# Shaping a nanobody against a Halomonadaceae dehydrogenase-like protein

The binder covers a helix near the target's C terminus, the loop leading into it, and a second loop from earlier in the chain. This surface, which mixes charged side chains with nonpolar patches and exposed backbone, belongs to a 3-hydroxyisobutyrate dehydrogenase-like NAD-binding domain-containing protein from Halomonadaceae. All structures and binding effects described here are computed, not measured.

Target sequence: MTRMTALLDAICTQHLHVGDAGCGHAAALASDYLHAAHLITTAEAVAMAYRAGVTPQACIDAINLGAGRSAVSEVNFPRWVLPGRYDSGISTGQLRRDLRLARSFVTTLNLPEGLMKAVFERCQPPELCPADEDDLHHLCDRWLSRVPAQLRPPRLTETRAPGS

Starting nanobody sequence: QVQLVESGGSLVQPGGSLRLSCAASGRTSSLYAVGWFRQAPGKEREFVAAISWSGSYTNYADSAKGRFTLSRDNTKNTVYLQMNSLKPDDTAVYYCAAQEKKGAYWNEDMYDYWGQGTQVTVSS

Computed backbone of the complex, before any changes:
Amino acid sequence: MTRMTALLDAICTQHLHVGDAGCGHAAALASDYLHAAHLITTAEAVAMAYRAGVTPQACIDAINLGAGRSAVSEVNFPRWVLPGRYDSGISTGQLRRDLRLARSFVTTLNLPEGLMKAVFERCQPPELCPADEDDLHHLCDRWLSRVPAQLRPPRLTETRAPGS
Amino acid sequence: QVQLVESGGSLVQPGGSLRLSCAASGRTSSLYAVGWFRQAPGKEREFVAAISWSGSYTNYADSAKGRFTLSRDNTKNTVYLQMNSLKPDDTAVYYCAAQEKKGAYWNEDMYDYWGQGTQVTVSS
Repeated sequence: MTRMTALLDAICTQHLHVGDAGCGHAAALASDYLHAAHLITTAEAVAMAYRAGVTPQACIDAINLGAGRSAVSEVNFPRWVLPGRYDSGISTGQLRRDLRLARSFVTTLNLPEGLMKAVFERCQPPELCPADEDDLHHLCDRWLSRVPAQLRPPRLTETRAPGS
Repeated sequence: QVQLVESGGSLVQPGGSLRLSCAASGRTSSLYAVGWFRQAPGKEREFVAAISWSGSYTNYADSAKGRFTLSRDNTKNTVYLQMNSLKPDDTAVYYCAAQEKKGAYWNEDMYDYWGQGTQVTVSS
């Protein structure tokens, strides 16, 4: 029991009660940071692979077989990003707020910001430019809108006729 | 339902400018975004640019960035595409399209309403 008691003390002691965040909030901020980072970096990787001749679907399938997989590559890309359906119910503004809190928390803990600063800046206007009320998957548009339609795999169902 | 009418397509010389308009009518309060697509003869239709219906977010294809500008006139339910520094490669039929469902602005499958198209010709 001595090892478990020491672990519980480390999780729930004064370090976890500094500022506005408790144990559960600190873990949520860490998770939110990783989700933002994975969203951006997975979009970059998919665009890179597409320019090299790999379809976005094939790239995601390959990522999901290896060490680069995440909830973003396994859920967000197949569910929302690859189909282009941005109806997840999660706003860009919510992500921006949580990243701002995570940066403040890192500063309070006397940790270097490192890559978190770059992730935060990629999520801010004007660089990525989705509005706070827009679905967070619009953050991927910077990379995915740079793939010309002629180079994207065609969808076999071209059911939406152009007005003419 | 929503109807879209493009206007402003014409013949221009290389280096010239042109402004396209897309007037939306009907139940426009349901719109999420308006986009511009173009199709040159013998090519696939491609994304050009899009603007959220609120006007707060724009997205541009690489071929348009730096030369084309979107804006919206909230009082007229009209979206404008200002095209500067036109090149022969910009010759195409330009289509206005609108989304009701929330989707990626570059994804033509997410656009529910389409205009008839307006011809832009840039002669060398």

Numbering runs sequentially along each chain, without an antibody numbering scheme. At the outset, the binder's CDR2 lies against target C129, P130 and the helix bearing H138, D141 and S145. CDR3 spans that helix and the target's P83–Y86 loop, while Y32 of CDR1 reaches target H138. Each variant is compared with the working design, the best found so far.

## 1. Y57K

Replacing CDR2 residue Y57 with lysine is predicted to impair binding. The tyrosine rests against target C129, P130 and H138 and hydrogen-bonds to D141, whereas the lysine variant cannot be placed reliably. A flexible, charged chain probably substitutes poorly for the broad ring, even with acidic residues nearby.

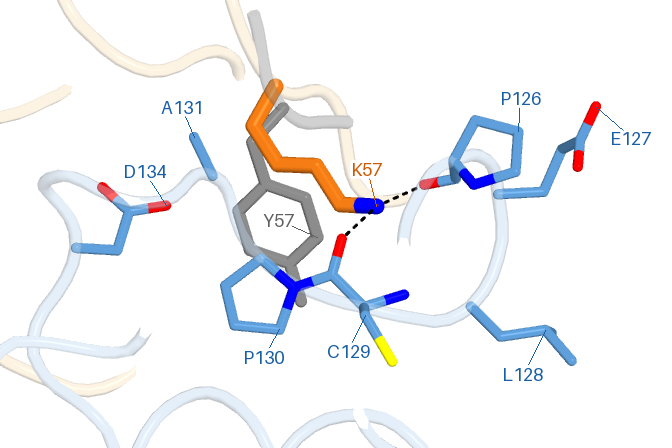
Y57K near target C129, P130 and D134, with the old side chain gray, the new one orange and target residues blue. In every panel, a dashed line is a polar contact in that particular model; a bond that most other predictions lack is treated as absent in the text.

## 2. Y32W, G103Q and D112S

Predicted affinity falls with Y32W, G103Q and D112S, and the binding geometry becomes uncertain. Tryptophan removes the hydroxyl of Y32, a hydrogen-bond partner of target H138. Glutamine adds bulk where G103 grazes target G84–Y86 and H138, while D112 has no lasting contact to lose. The three effects cannot be separated.

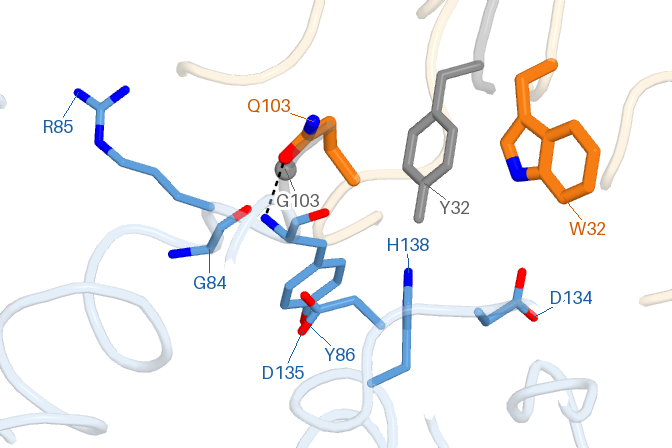
G103Q and Y32W beside target G84–Y86 and H138.

## 3. G103L

G103L alone is computed to be unfavorable, yielding no dependable model of the complex. The glycine sits between binder K102 and A104, whose backbones hydrogen-bond to target Y86 and G84. A branched side chain may crowd this pairing or restrict the backbone shape it needs.

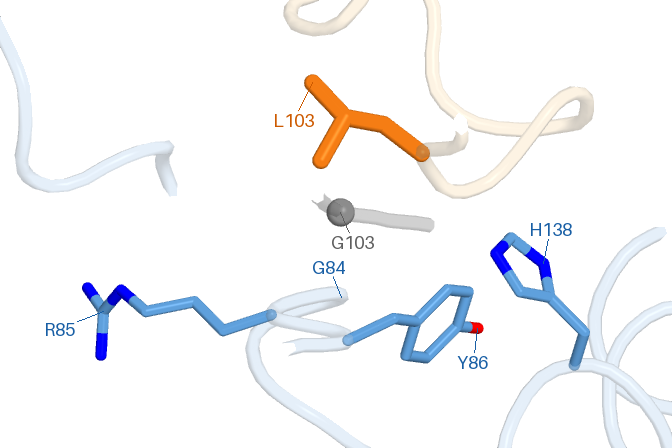
G103L beside target G84, R85, Y86 and H138.

## 4. Y57M, G103Y and N107S

Together, Y57M, G103Y and N107S are predicted to impair binding. The variant removes the ring lying on target C129 and P130, adds one beside the G84–Y86 loop, and shortens CDR3 residue 107, which hydrogen-bonds to the backbone of target P83. With no trustworthy structure, the cause remains open.

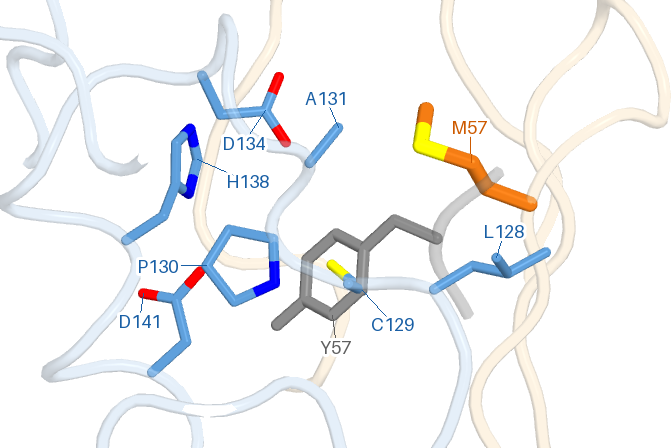
Y57M among target C129, P130, H138 and D141.

## 5. S52R, S56R and N107R

Predicted affinity rises with S52R, S56R and N107R. In CDR2, where S52 had no stable contact, R52 forms a salt bridge with target D134. R56 exchanges a glancing contact with target C129 and A131 for one with E133. In CDR3, the hydrogen bond from position 107 moves from the backbone of target P83 to that of L82.

Long, positive side chains plausibly suit these carboxylates and backbone carbonyls, although no replacement is tested alone. Binder Y57 and A104 lose their packing on target H138 and G84, respectively. All three arginines enter the working design.

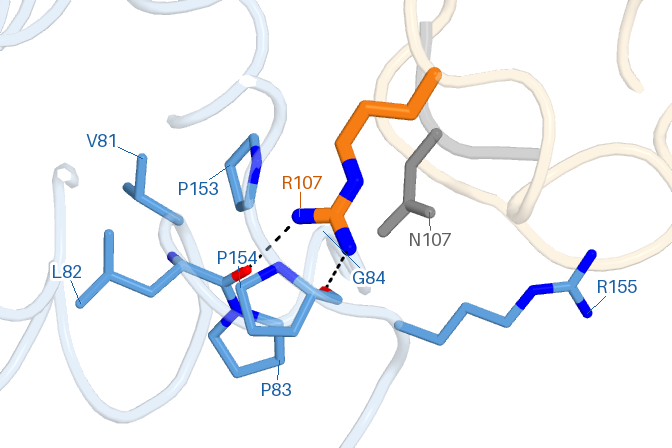
N107R beside target L82, P83 and G84.

## 6. Y57V, Y105K and W106F

The combination Y57V, Y105K and W106F is computed to be strongly unfavorable, and its placement is unresolved. Beforehand, Y57 lies on target C129, Y105 brushes H138 and D141, and W106 covers D141, L144, S145, R152 and P153. Shrinking or removing three aromatic side chains probably sacrifices too much contact surface.

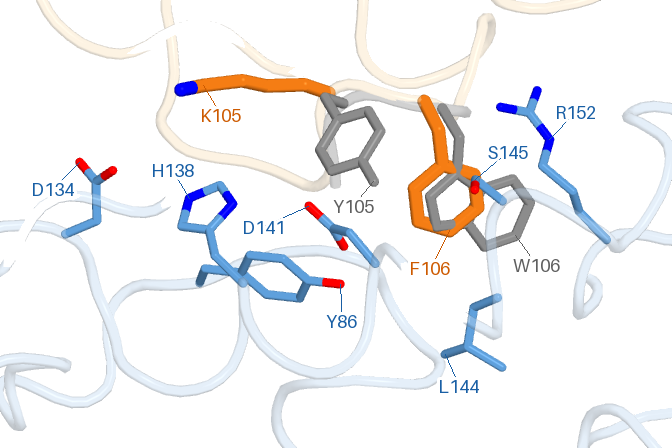
W106F and Y105K along target H138, D141, L144 and S145.

## 7. D109G

With D109G in CDR3, predicted affinity falls sharply. Neither residue holds a steady target contact here, although D109 formed a salt bridge with target R155 in the starting design. Framework D62 stops packing against target R146, but the contacts do not explain so large an effect. Glycine may loosen the CDR3 loop.

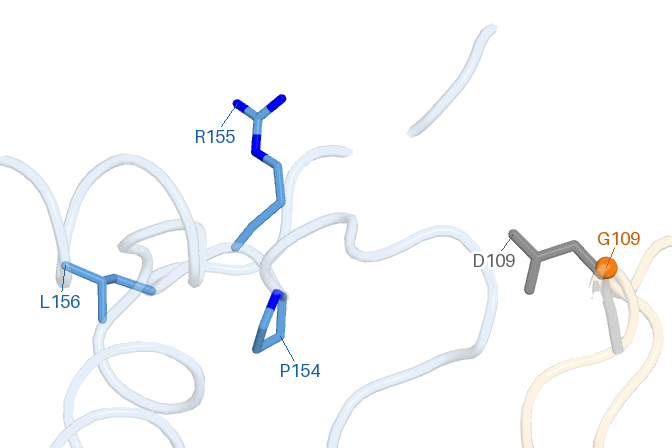
D109G near target P154, R155 and L156.

## 8. G103N

G103N is predicted to impair binding. Unlike the lightly touching glycine, asparagine presses against target G84 and R85 and hydrogen-bonds to the Y86 backbone. Binder E44 and A104 also gain packing, on target Q150 and G84. However, binder K102 loses its backbone bond to Y86, and Y32 its bond to target H138. The new contacts apparently do not repay those displaced.

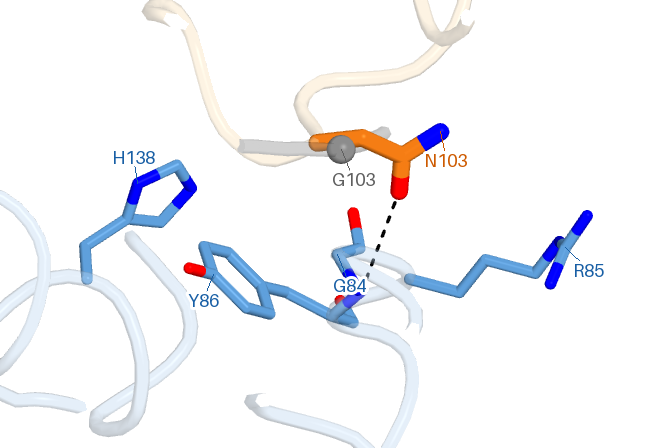
G103N against target G84, R85 and Y86.

## 9. T58I, N59F and R107K

T58I, N59F and R107K are computed to be favorable, and the binder shifts on the target. Where N59 only skims target L128, F59 lies against D141, R142 and S145. K107 packs against target P83 and G84 in place of arginine's bond to L82, while position 58 has no steady contact either way.

The phenylalanine is a plausible contributor, since a flat ring can cover the nonpolar portions of helix side chains, but its effect is not isolated. All three replacements carry forward.

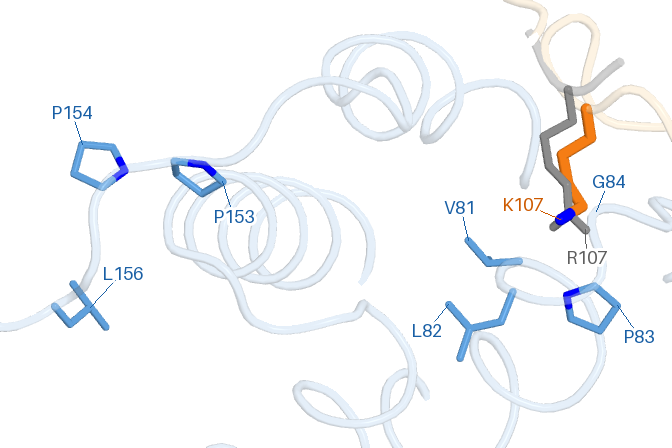
R107K beside target L82, P83 and G84.

## 10. Y57W, A104G and Y105R

Predicted affinity falls steeply with Y57W, A104G and Y105R, leaving no credible docked arrangement. Tryptophan enlarges the ring lying on target C129 and A131. Glycine removes the A104 methyl group beside target Y86, and arginine puts a charge where Y105 meets H138. Any of these could disturb the fit.

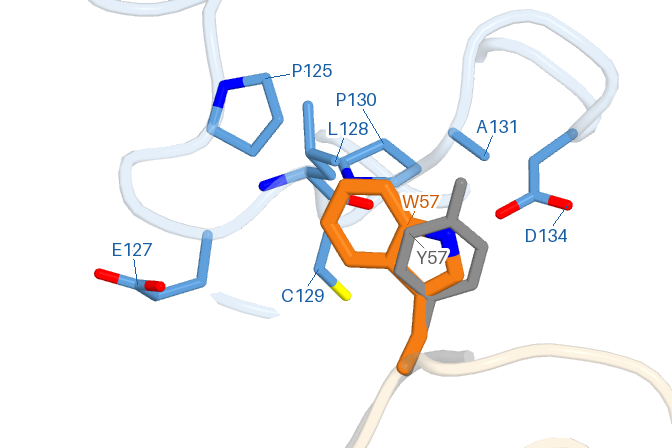
Y57W, overlaid on the earlier design's pose, near target L128, C129 and A131.

## 11. A104Q, K107M and M110E

A104Q, K107M and M110E are predicted to impair binding severely, and the binder's position is uncertain. All three original residues contact target G84. The variant enlarges the small alanine, removes a positive charge and adds a negative one, which may collectively suit a loop lined with backbone carbonyls poorly.

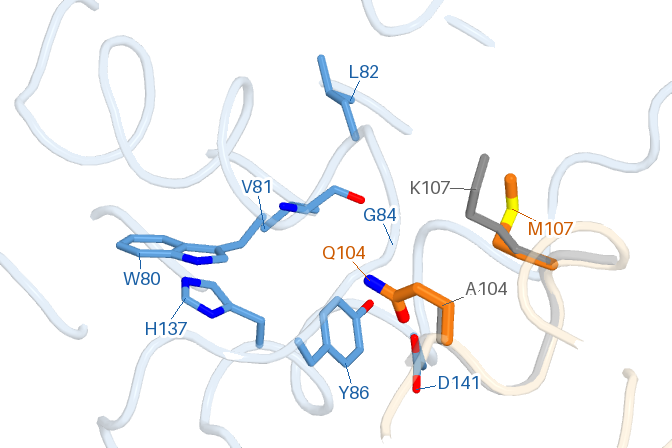
A104Q and K107M, overlaid on the earlier design's pose, near target L82, G84 and Y86.

## 12. G103K, A104L and Y105F

Making G103K, A104L and Y105F together is computed to be highly unfavorable. No reliable complex emerges. Phenylalanine keeps the ring that meets target H138, but lysine and leucine add considerable volume where the binder's backbone approaches target G84 and Y86. Crowding there is a reasonable, unproven explanation.

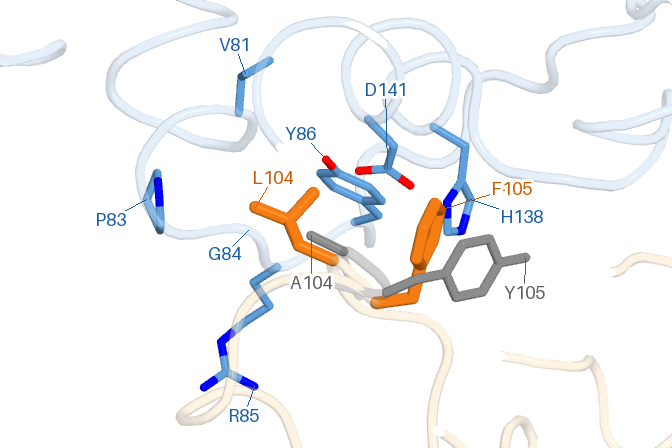
A104L and Y105F, overlaid on the earlier design's pose, near target G84, Y86 and H138.

## 13. R56S, Y105W and M110N

For R56S, Y105W and M110N, predicted affinity falls. Serine gives up the light contact of R56 with target E133, while tryptophan, like tyrosine, rests on H138. N110 replaces methionine's packing on target G84 with a hydrogen bond to its backbone, and binder K107 gains one to target L82. Such bonds may gain little, because they replace bonds to water.

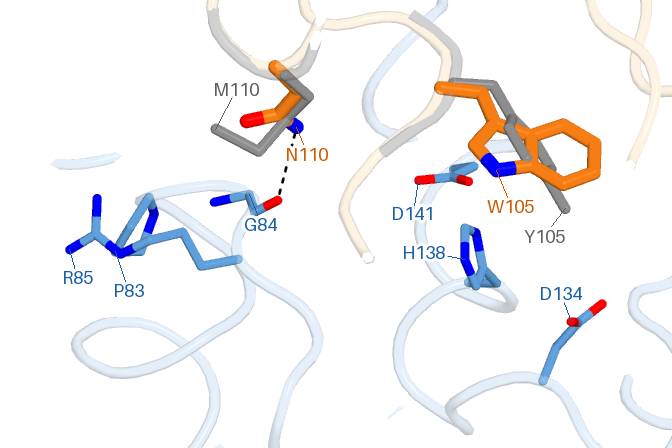
Y105W and M110N near target H138, G84 and R85.

## 14. Y105L

Y105L is predicted to improve binding. Leucine retains the contact with target H138, binder Y32 and Y57 now pack against that histidine too, and R52 packs against target D134. The smaller nonpolar side chain seems to let its neighbors settle closer. L105 joins the working design.

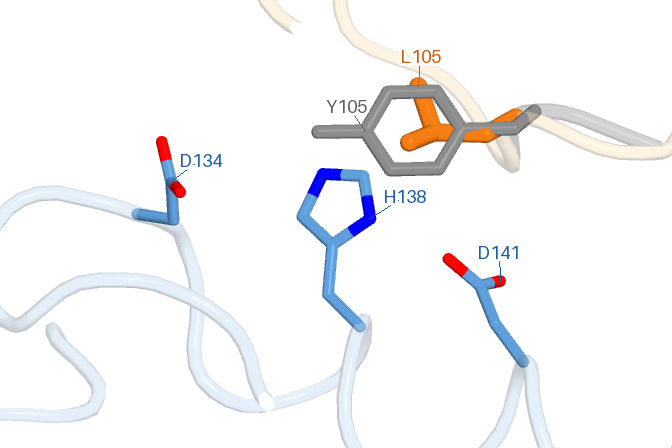
Y105L beside target D134, H138 and D141.

## 15. R56S, K107N and M110N

Predicted affinity falls substantially with R56S, K107N and M110N. R56, which by now forms a salt bridge with target E133, gives way to a serine hydrogen-bonded to D134. N107 loses lysine's hold on target P83 and G84, and N110 trades packing on R85 for a bond to the G84 backbone. Short polar side chains appear to compensate poorly for the lost reach and charge.

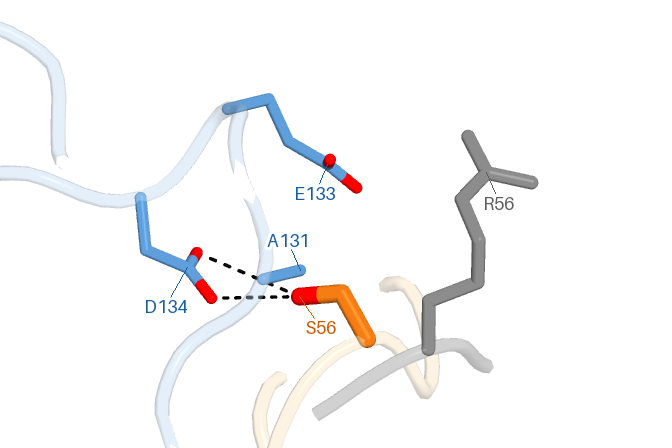
R56S near target A131, E133 and D134.

## 16. G103N, K107R and M110L

G103N, K107R and M110L are computed to be favorable and are all retained. R107 trades lysine's packing on target P83 and G84 for a hydrogen bond to the L82 backbone. L110 rests on target G84, whereas methionine lay on R85.

N103, like the glycine, only grazes target G84–Y86 and H138, and the bonds from binder K102 and Y32 that were lost in variant 8 survive. The effect of asparagine thus seems to depend on its surroundings, and it may be merely tolerated here.

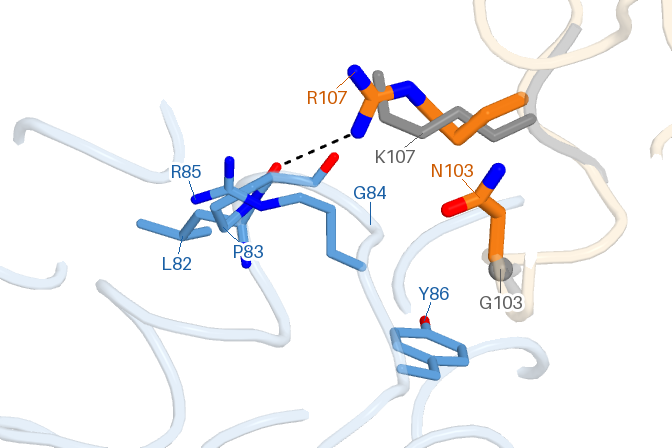
K107R and G103N along target L82–Y86.

## The resulting design

Variant 16 is the best overall, with a confidently modelled interface and predicted binding far better than at the start. It carries S52R, S56R, T58I, N59F, G103N, Y105L, N107R and M110L.

Final nanobody sequence: QVQLVESGGSLVQPGGSLRLSCAASGRTSSLYAVGWFRQAPGKEREFVAAIRWSGRYIFYADSAKGRFTLSRDNTKNTVYLQMNSLKPDDTAVYYCAAQEKKNALWREDLYDYWGQGTQVTVSS

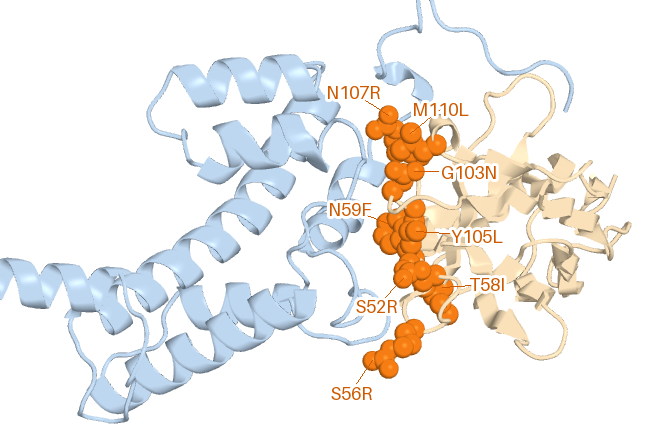
The final complex, with the target pale blue, the binder pale orange and side chains that differ from the start as orange spheres.

## What the target asks of a binder

Along the target helix, the predictions favor aromatic and nonpolar coverage: binder F59 and W106 across D141 and S145, and Y32, Y57 and L105 around H138. Leucine is preferred to tyrosine at 105, and every variant lacking Y57 fares worse. Framework D62 adds a salt bridge to target R146.

At target E133 and D134, the favored designs supply arginines from binder positions 56 and 52. Along target L82–Y86, they keep the backbone bonds of K102 and A104, a small side chain at 104, a long basic one at 107 and a nonpolar one at 110.

The predictions discourage bulky residues at 103, glycine at 109 and short polar residues at 56, 107 and 110. Evidence is firmest for replacements tested alone, while the remaining preferences are inferred from combinations.